# Shaping a minibinder against a Halopelagius DUF7344 protein

The surface our binder covers is a mostly helical patch of a DUF7344 domain-containing protein from Halopelagius, where aromatic and aliphatic side chains lie among charged ones. The binder is a helical miniprotein of 83 residues.

Target sequence: MSGAHRLTRATLEPLTLDQKFTLLADRRRRTLVFVLGEVADPVSIGGLGERLVAREEPESALDQSALDDVELELHHVHVPKLAAHDVLEYDAESGVVSRGPRFERVHSWLESVDER

Starting binder: NEMRDILIMLKEFMEALEFIIKTEKDPELKKEAQSAYMHMKSLYDRIENIDEDDKDEAKDLKAQFKILKMFFKDLLEEIKRSR

Co-folded model of the target and the binder:
Amino acid sequence: MSGAHRLTRATLEPLTLDQKFTLLADRRRRTLVFVLGEVADPVSIGGLGERLVAREEPESALDQSALDDVELELHHVHVPKLAAHDVLEYDAESGVVSRGPRFERVHSWLESVDER
Amino acid sequence: NEMRDILIMLKEFMEALEFIIKTEKDPELKKEAQSAYMHMKSLYDRIENIDEDDKDEAKDLKAQFKILKMFFKDLLEEIKRSR
């Protein structure tokens, strides 16, 4: 009883307000969370980058320099930050990303902000 | 002007947060109020110093305001539930 209860309640604590702001103040990270909710995981960083550019700057969707810049930013900045807070899981060996245990709470929260 | 309206609202939110910080007895809620205050003050300063021609930064700062407004709303709801 108590072991199962503790696992259910204590798997992960909710992010604090400070943690949510630090993660989600960045526009690219907000878009990444939305894109990750739209696709089947796992998904490559390159695939995320293509979808980010198509969503944010559709006129740049065929611009390889823009795609390369976004992919570099995802790899070095955004994916590590989201992974450190368990919003996504990143397999560096294969280069693919999956939804992490905090993803659904963060995604739902962002949807409520944007809809308001 | 929309940015001026945001500055007015940030000032009002920060004043409310100062009251919460001084009166709230729950240390975790007080800590959250202090964090919200610091983020709102930082945003206030950035909006005051924005280059009027930087449309991309203006859009980003407005998005950050929406996020902070929602954090403030969430904090108020949590305080109401803790009574």

All structures here are modelled, and every verdict on binding is a prediction drawn from them, not a measurement. Each step mutates the working design, meaning the best one so far.

## Step 1: p.Asp56Tyr and p.Gln64Ser

Problem: On binder helix 3, Asp56 grazes target Arg27, while Gln64 rests against target Phe21 and Ala25. Assess whether p.Asp56Tyr with p.Gln64Ser damages predicted binding.

Solution: It does; predicted binding suffers, and we keep the starting design. No reliable pose emerges. Serine may cover too little surface, but either mutation could be responsible.

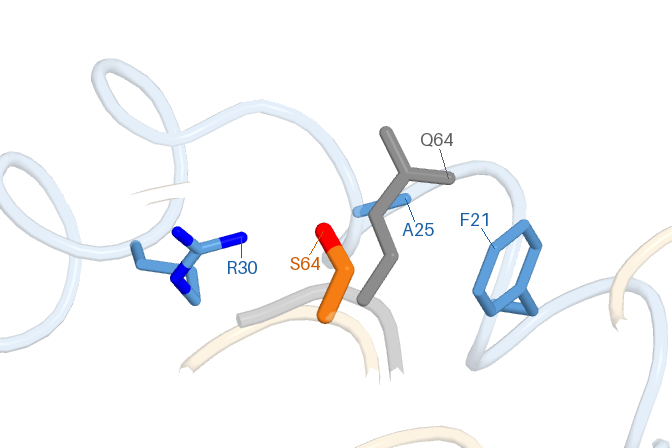
Binder p.Gln64Ser near target Phe21, Ala25 and Arg30, with the old side chain gray, the new one orange and target residues blue. These views use one predicted model apiece and draw its polar contacts as dashes; the description keeps to bonds found in a majority of the models.

## Step 2: p.Glu32Tyr

Problem: Glu32, on binder helix 2, lies against target Leu17 and hydrogen-bonds to its backbone. Could I trouble you to judge whether p.Glu32Tyr makes a better or a worse binder?

Solution: A worse one, by prediction, so Glu32 stays. The variant cannot be placed with confidence; perhaps the ring is too bulky beside the target's backbone.

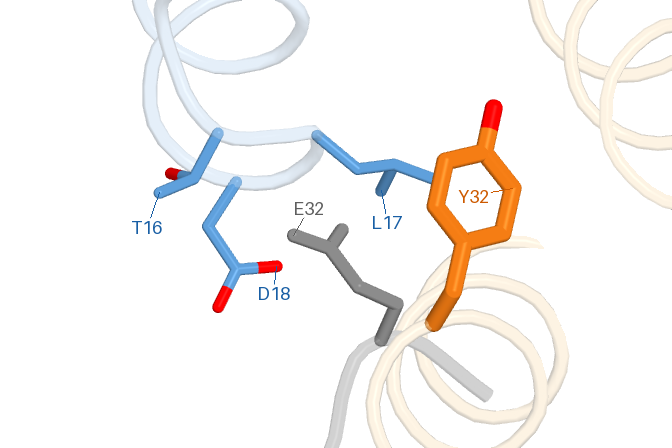
Binder p.Glu32Tyr beside target Thr16, Leu17 and Asp18.

## Step 3: p.Glu32Gly and p.His39Tyr

Problem: Binder Glu32 meets target Leu17, and His39, further along helix 2, hydrogen-bonds to target Asp18 and touches Phe21. If you tried p.Glu32Gly with p.His39Tyr, what would you anticipate?

Solution: A predicted decline, and we keep neither. The pose is uncertain. Disturbing two hydrogen-bonding sites may loosen helix 2, though we cannot divide the blame.

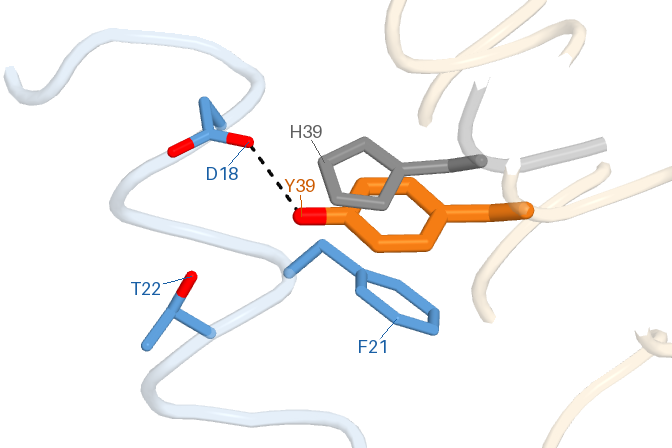
Binder p.His39Tyr with target Asp18, Phe21 and Thr22.

## Step 4: p.Glu32Arg and p.Met70Asp

Problem: Binder Glu32 contacts target Leu17, while Met70, on helix 3, lies across target Trp109, Ser112, Val113 and Arg116. Assess whether p.Glu32Arg with p.Met70Asp harms binding.

Solution: It does; predicted binding suffers badly, and the pair is dropped. There is no dependable pose to inspect. A carboxylate probably suits the target's tryptophan and valine poorly, but the charge reversal at binder position 32 may also matter.

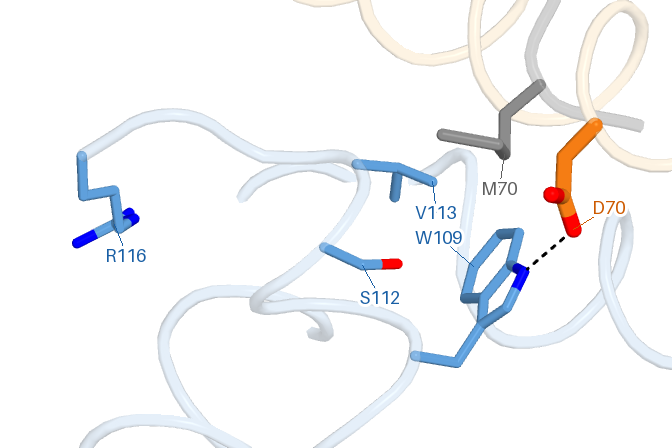
Binder p.Met70Asp with target Trp109, Ser112, Val113 and Arg116.

## Step 5: p.Asp60Ile and p.Gln64Met

Problem: On binder helix 3, Asp60 forms a salt bridge with target Arg30, and Gln64 touches target Phe21 and Ala25. Would p.Asp60Ile with p.Gln64Met give a better or a worse binder?

Solution: A far worse one, as computed, so the starting design stands. The model settles on no clear arrangement. Isoleucine cannot form the salt bridge, a plausible cause that this pair does not isolate.

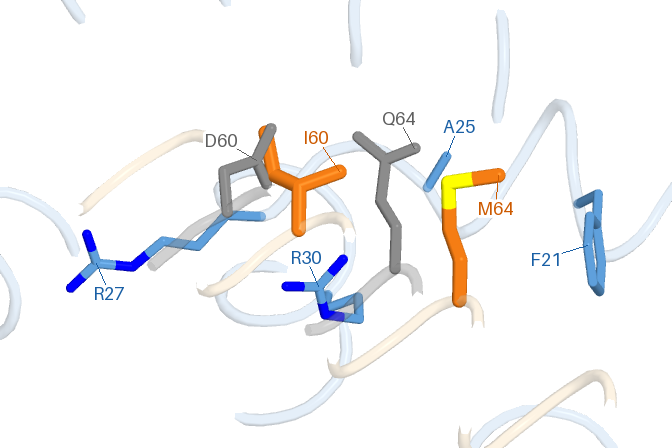
Binder p.Asp60Ile and p.Gln64Met facing target Phe21, Ala25, Arg27 and Arg30.

## Step 6: p.Ile8Lys and p.Ile67Leu

Problem: Ile8, on binder helix 1, has no lasting target contact; Ile67, on helix 3, meets target Phe21, Arg30 and Trp109. What would you expect from p.Ile8Lys with p.Ile67Leu?

Solution: A large predicted improvement, and both enter the working design. Leu67 keeps target Phe21 and Trp109, leaves Arg30, and reaches Leu24 and Val113. Branching farther from the backbone may fit this hydrophobic cluster better. Lys8 makes no regular target contact, so Leu67 is the likelier contributor, although neither is tested alone.

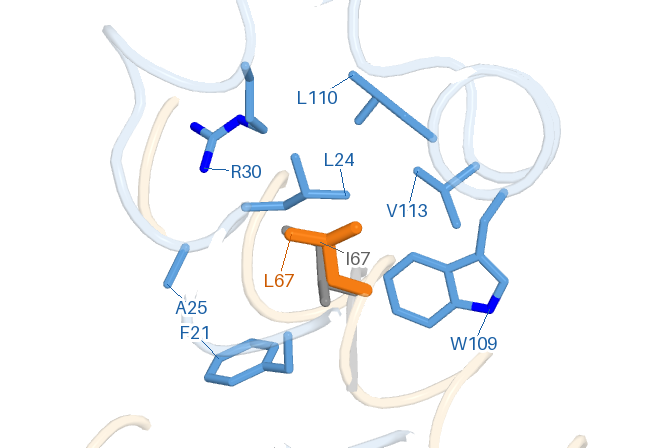
Binder p.Ile67Leu among target Phe21, Leu24, Arg30, Trp109 and Val113.

## Step 7: p.Ala63Gly and p.Leu67Met

Problem: On binder helix 3, Ala63 brushes target Arg30, and Leu67 sits among target Phe21, Leu24, Trp109 and Val113. Assess whether p.Ala63Gly with p.Leu67Met damages binding.

Solution: It does; modelled binding falls sharply, and we discard both. Gly63 still skims Arg30, while Met67 trades target Val113 for Ala25 and Arg30. Binder Asp60 loses its salt bridge, and binder Lys59 approaches the like-charged target Arg27. Glycine may destabilize the helix, or methionine may disturb Arg30.

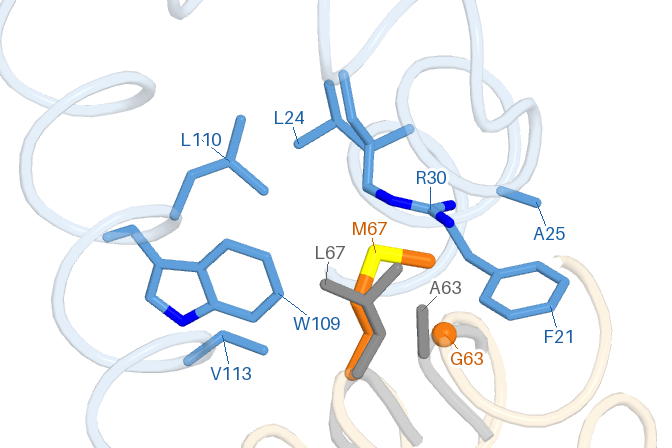
Binder p.Ala63Gly and p.Leu67Met near target Phe21, Leu24, Ala25, Arg30 and Trp109.

## Step 8: p.Asp60Glu

Problem: Binder Asp60 pairs with target Arg30. Could you judge whether p.Asp60Glu makes the binder better or worse?

Solution: Better, by prediction, and Glu60 joins the working design. The salt bridge persists. An extra methylene may let the same charge meet the arginine with less strain.

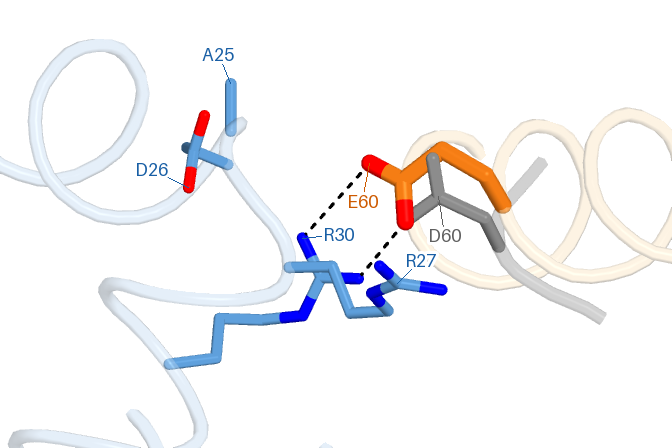
Binder p.Asp60Glu beside target Ala25, Asp26, Arg27 and Arg30.

## Step 9: p.Ala63Ile and p.Gln64Leu

Problem: Binder Ala63 hardly reaches target Arg30, and Gln64 now hydrogen-bonds to the backbone of target Ala25. If you tried p.Ala63Ile with p.Gln64Leu, what would you anticipate?

Solution: A predicted improvement, and we carry both forward. Ile63 rests on target Arg30 and Asp114, while Leu64 gives up the hydrogen bond and covers target Phe21 and Ala25. Binder Asp56 and Asp74 gain salt bridges to target Arg27 and Lys20 respectively, though binder Met70 leaves target Val113. Together, the nonpolar side chains probably seat helix 3 more snugly.

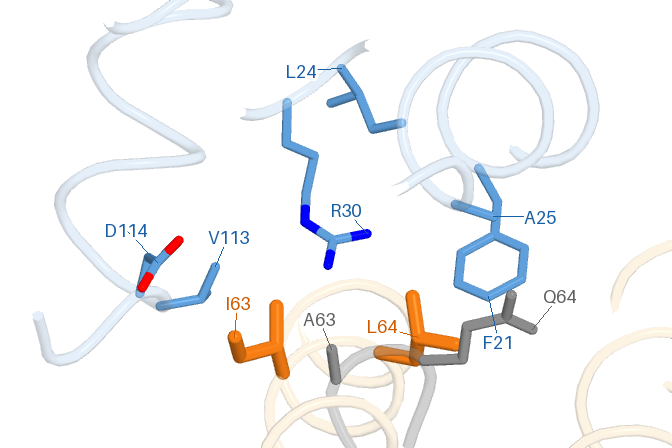
Binder p.Ala63Ile and p.Gln64Leu with target Phe21, Ala25, Arg30 and Asp114.

## Step 10: p.Leu67Met and p.Phe72Leu

Problem: Binder Leu67 now contacts target Phe21, Leu24, Leu110 and Val113; Phe72, on the same helix, grazes target Leu17. Assess whether p.Leu67Met with p.Phe72Leu damages binding.

Solution: It doesn't; predicted binding is stable, and the working design is unchanged. Met67 retains Phe21 and Leu24, Leu72 remains marginal, and binder Met70 regains target Val113, perhaps compensating. This tolerance casts suspicion on the glycine in step 7, although the surrounding residues differ.

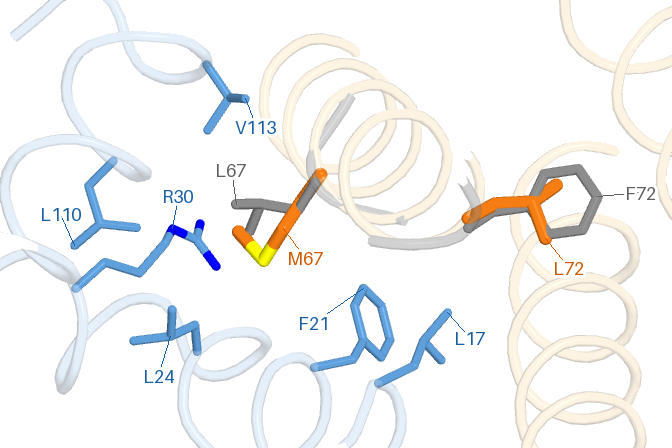
Binder p.Leu67Met and p.Phe72Leu near target Leu17, Phe21, Leu24, Leu110 and Val113.

## Step 11: p.Leu64Tyr

Problem: Binder Leu64 covers target Phe21 and Ala25. Does p.Leu64Tyr give us a better or a worse binder?

Solution: A much worse one in the prediction, so Leu64 stays. Tyr64 keeps Phe21 but loses Ala25. Binder Ala36 also parts from target Leu17, and binder Asp56 loses its bridge to target Arg27. The ring may be too large, shifting both contacting helices.

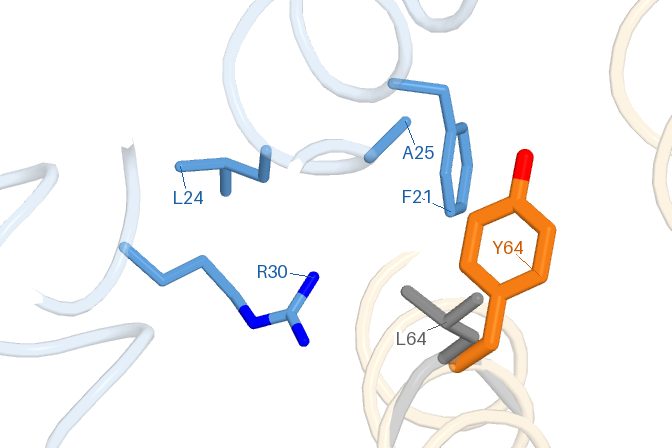
Binder p.Leu64Tyr with target Phe21, Leu24, Ala25 and Arg30.

## Step 12: p.Glu60Tyr

Problem: Binder Glu60 makes the salt bridge to target Arg30. What outcome would you expect from p.Glu60Tyr?

Solution: A steep predicted decline, and we retain Glu60. No trustworthy pose results. This single mutation suggests that the charge pair matters, though tyrosine's bulk could add to the cost.

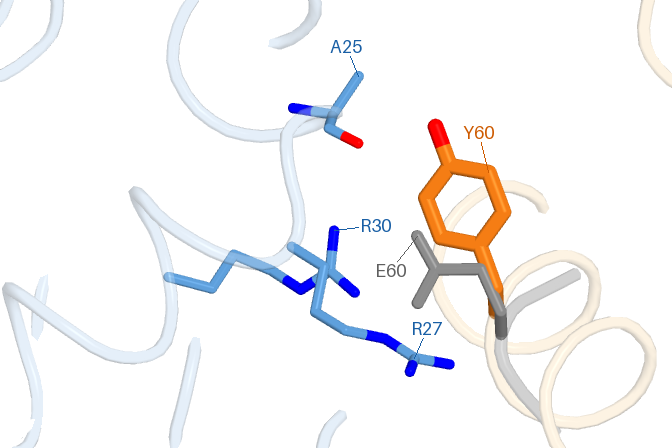
Binder p.Glu60Tyr, laid onto the earlier design's pose, near target Ala25, Arg27 and Arg30.

## Step 13: p.Glu60Gly and p.Leu64Phe

Problem: Binder Glu60 pairs with target Arg30, and Leu64 meets target Phe21 and Ala25. Assess whether p.Glu60Gly with p.Leu64Phe harms binding.

Solution: It does; computed binding suffers greatly, and neither is kept. The binder's placement is unresolved. Given the previous two steps, both the missing charge and the added ring are plausible causes.

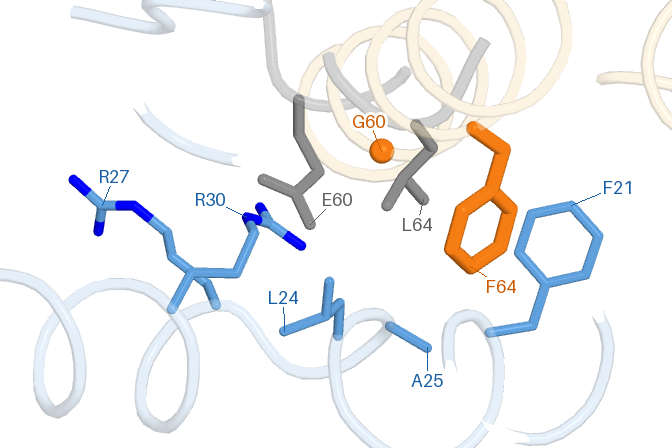
Binder p.Glu60Gly and p.Leu64Phe facing target Phe21, Leu24, Ala25, Arg27 and Arg30.

## Step 14: p.Glu32Asn

Problem: Binder Glu32 now touches target Thr16 and hydrogen-bonds to the backbone of target Leu17. Could I ask you whether p.Glu32Asn makes a better or a worse binder?

Solution: Neither; predicted binding stays comparable, and we keep Glu32. Asn32 touches Thr16 without the hydrogen bond, suggesting that both bond and charge are dispensable in this design.

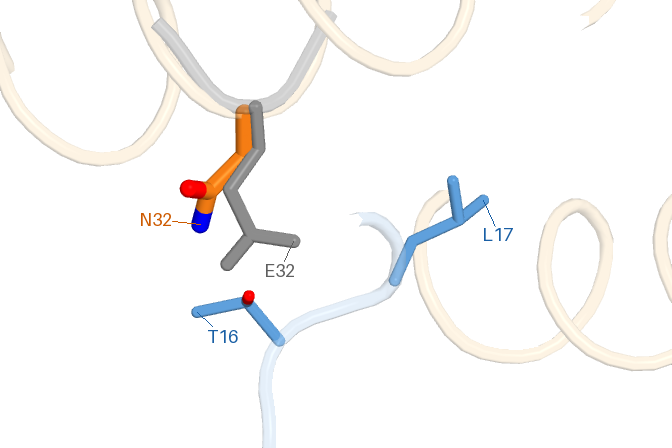
Binder p.Glu32Asn beside target Thr16 and Leu17.

## Step 15: p.Lys66Tyr

Problem: Lys66, on binder helix 3, leans on target Val113. If you tried p.Lys66Tyr, what would you anticipate?

Solution: Essentially no predicted change, so Lys66 remains. Tyr66 meets the same valine, and its ring probably offers much the same nonpolar contact as lysine's carbon chain.

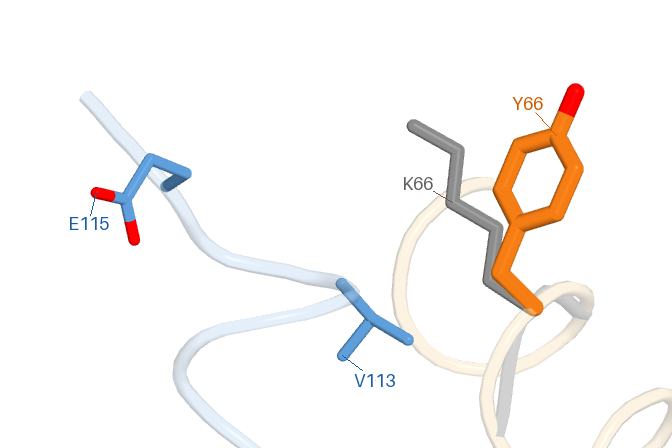
Binder p.Lys66Tyr near target Val113 and Glu115.

## Step 16: p.Phe71Asp

Problem: Phe71, on binder helix 3, sits among target Leu17, Lys20, Phe21 and Trp109. Assess whether p.Phe71Asp damages binding.

Solution: It does; predicted binding drops heavily, and Phe71 stays. Asp71 retains only Leu17 and Trp109. Binder Glu32 gains contact with target Leu17, and both it and Ser35 gain hydrogen bonds to target Asp18, but binder Ala36 and Asp56 lose target Leu17 and Arg27 respectively. A small charged group probably leaves this hydrophobic site underfilled and pays a price for shedding water.

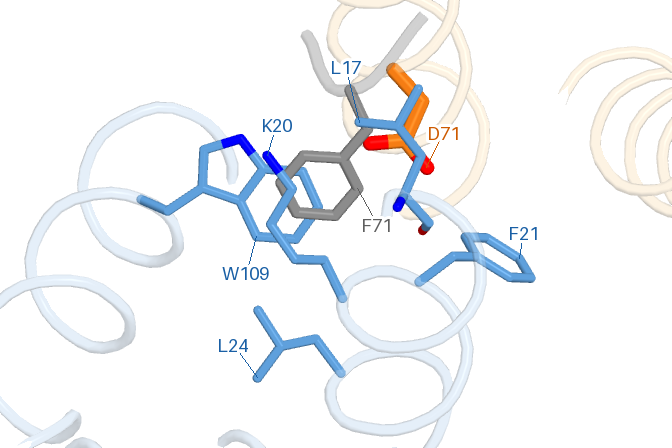
Binder p.Phe71Asp among target Leu17, Lys20, Phe21, Leu24 and Trp109.

## Step 17: p.Ser35Ala and p.Lys55Glu

Problem: Ser35, on binder helix 2, touches target Asp18, while Lys55, on helix 3, has no consistent target partner. Would p.Ser35Ala with p.Lys55Glu make the binder better or worse?

Solution: Neither; modelled binding is comparable, and we adopt neither. Ala35 still touches Asp18, and Glu55 finds no regular partner. The hydroxyl and this peripheral charge appear to matter little.

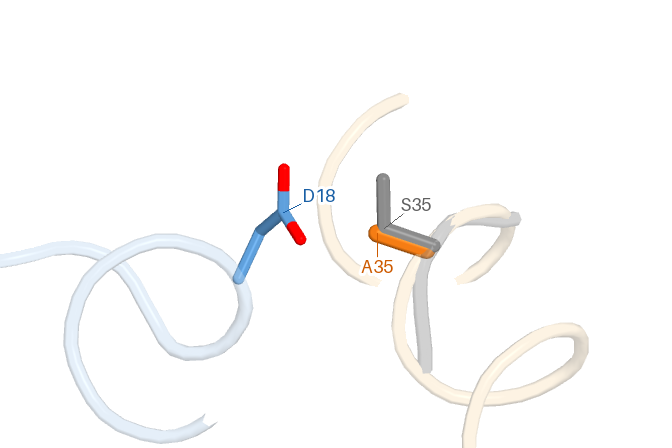
Binder p.Ser35Ala beside target Asp18.

## What this target wants

The best design is the one from step 9, carrying p.Ile8Lys, p.Asp60Glu, p.Ala63Ile, p.Gln64Leu and p.Ile67Leu. It is predicted to bind far better than the start, with a confidently modelled interface.

Final binder: NEMRDILKMLKEFMEALEFIIKTEKDPELKKEAQSAYMHMKSLYDRIENIDEDDKDEAKELKILFKLLKMFFKDLLEEIKRSR

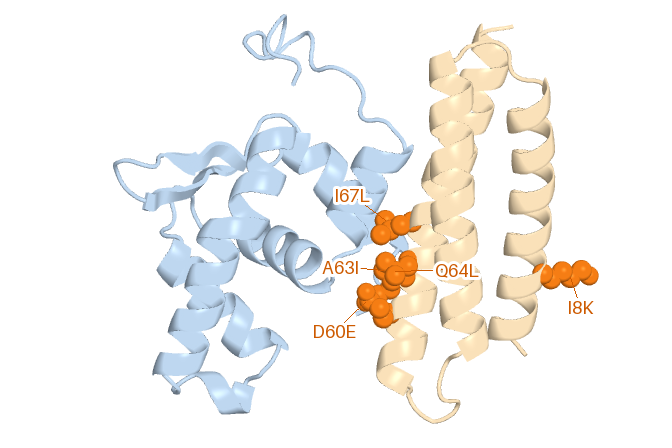
The final complex, with the target pale blue, the binder pale orange and side chains that differ from the start as orange spheres.

The predictions favor a hydrophobic face on binder helix 3, centred on target Phe21 and Trp109. Leu64, Leu67 and Phe71 form its core, supported by Ile63, Leu68, Met70 and Leu75. Around it they favor acidic side chains: binder Glu60 for target Arg30, where glutamate outdoes aspartate, with binder Asp56 and Asp74 meeting target Arg27 and Lys20.

On binder helix 2, Ala36 covers target Leu17 and His39 hydrogen-bonds to target Asp18. Some latitude exists, since asparagine at binder position 32, alanine at 35 and tyrosine at 66 appear in designs of comparable predicted strength.

The predictions argue against removing the binder's negative charge at 60, putting aromatic rings at 32 or 64, or placing aspartate at 71. Glycine at 63 and aspartate at 70 also look risky, though each appears only alongside another mutation.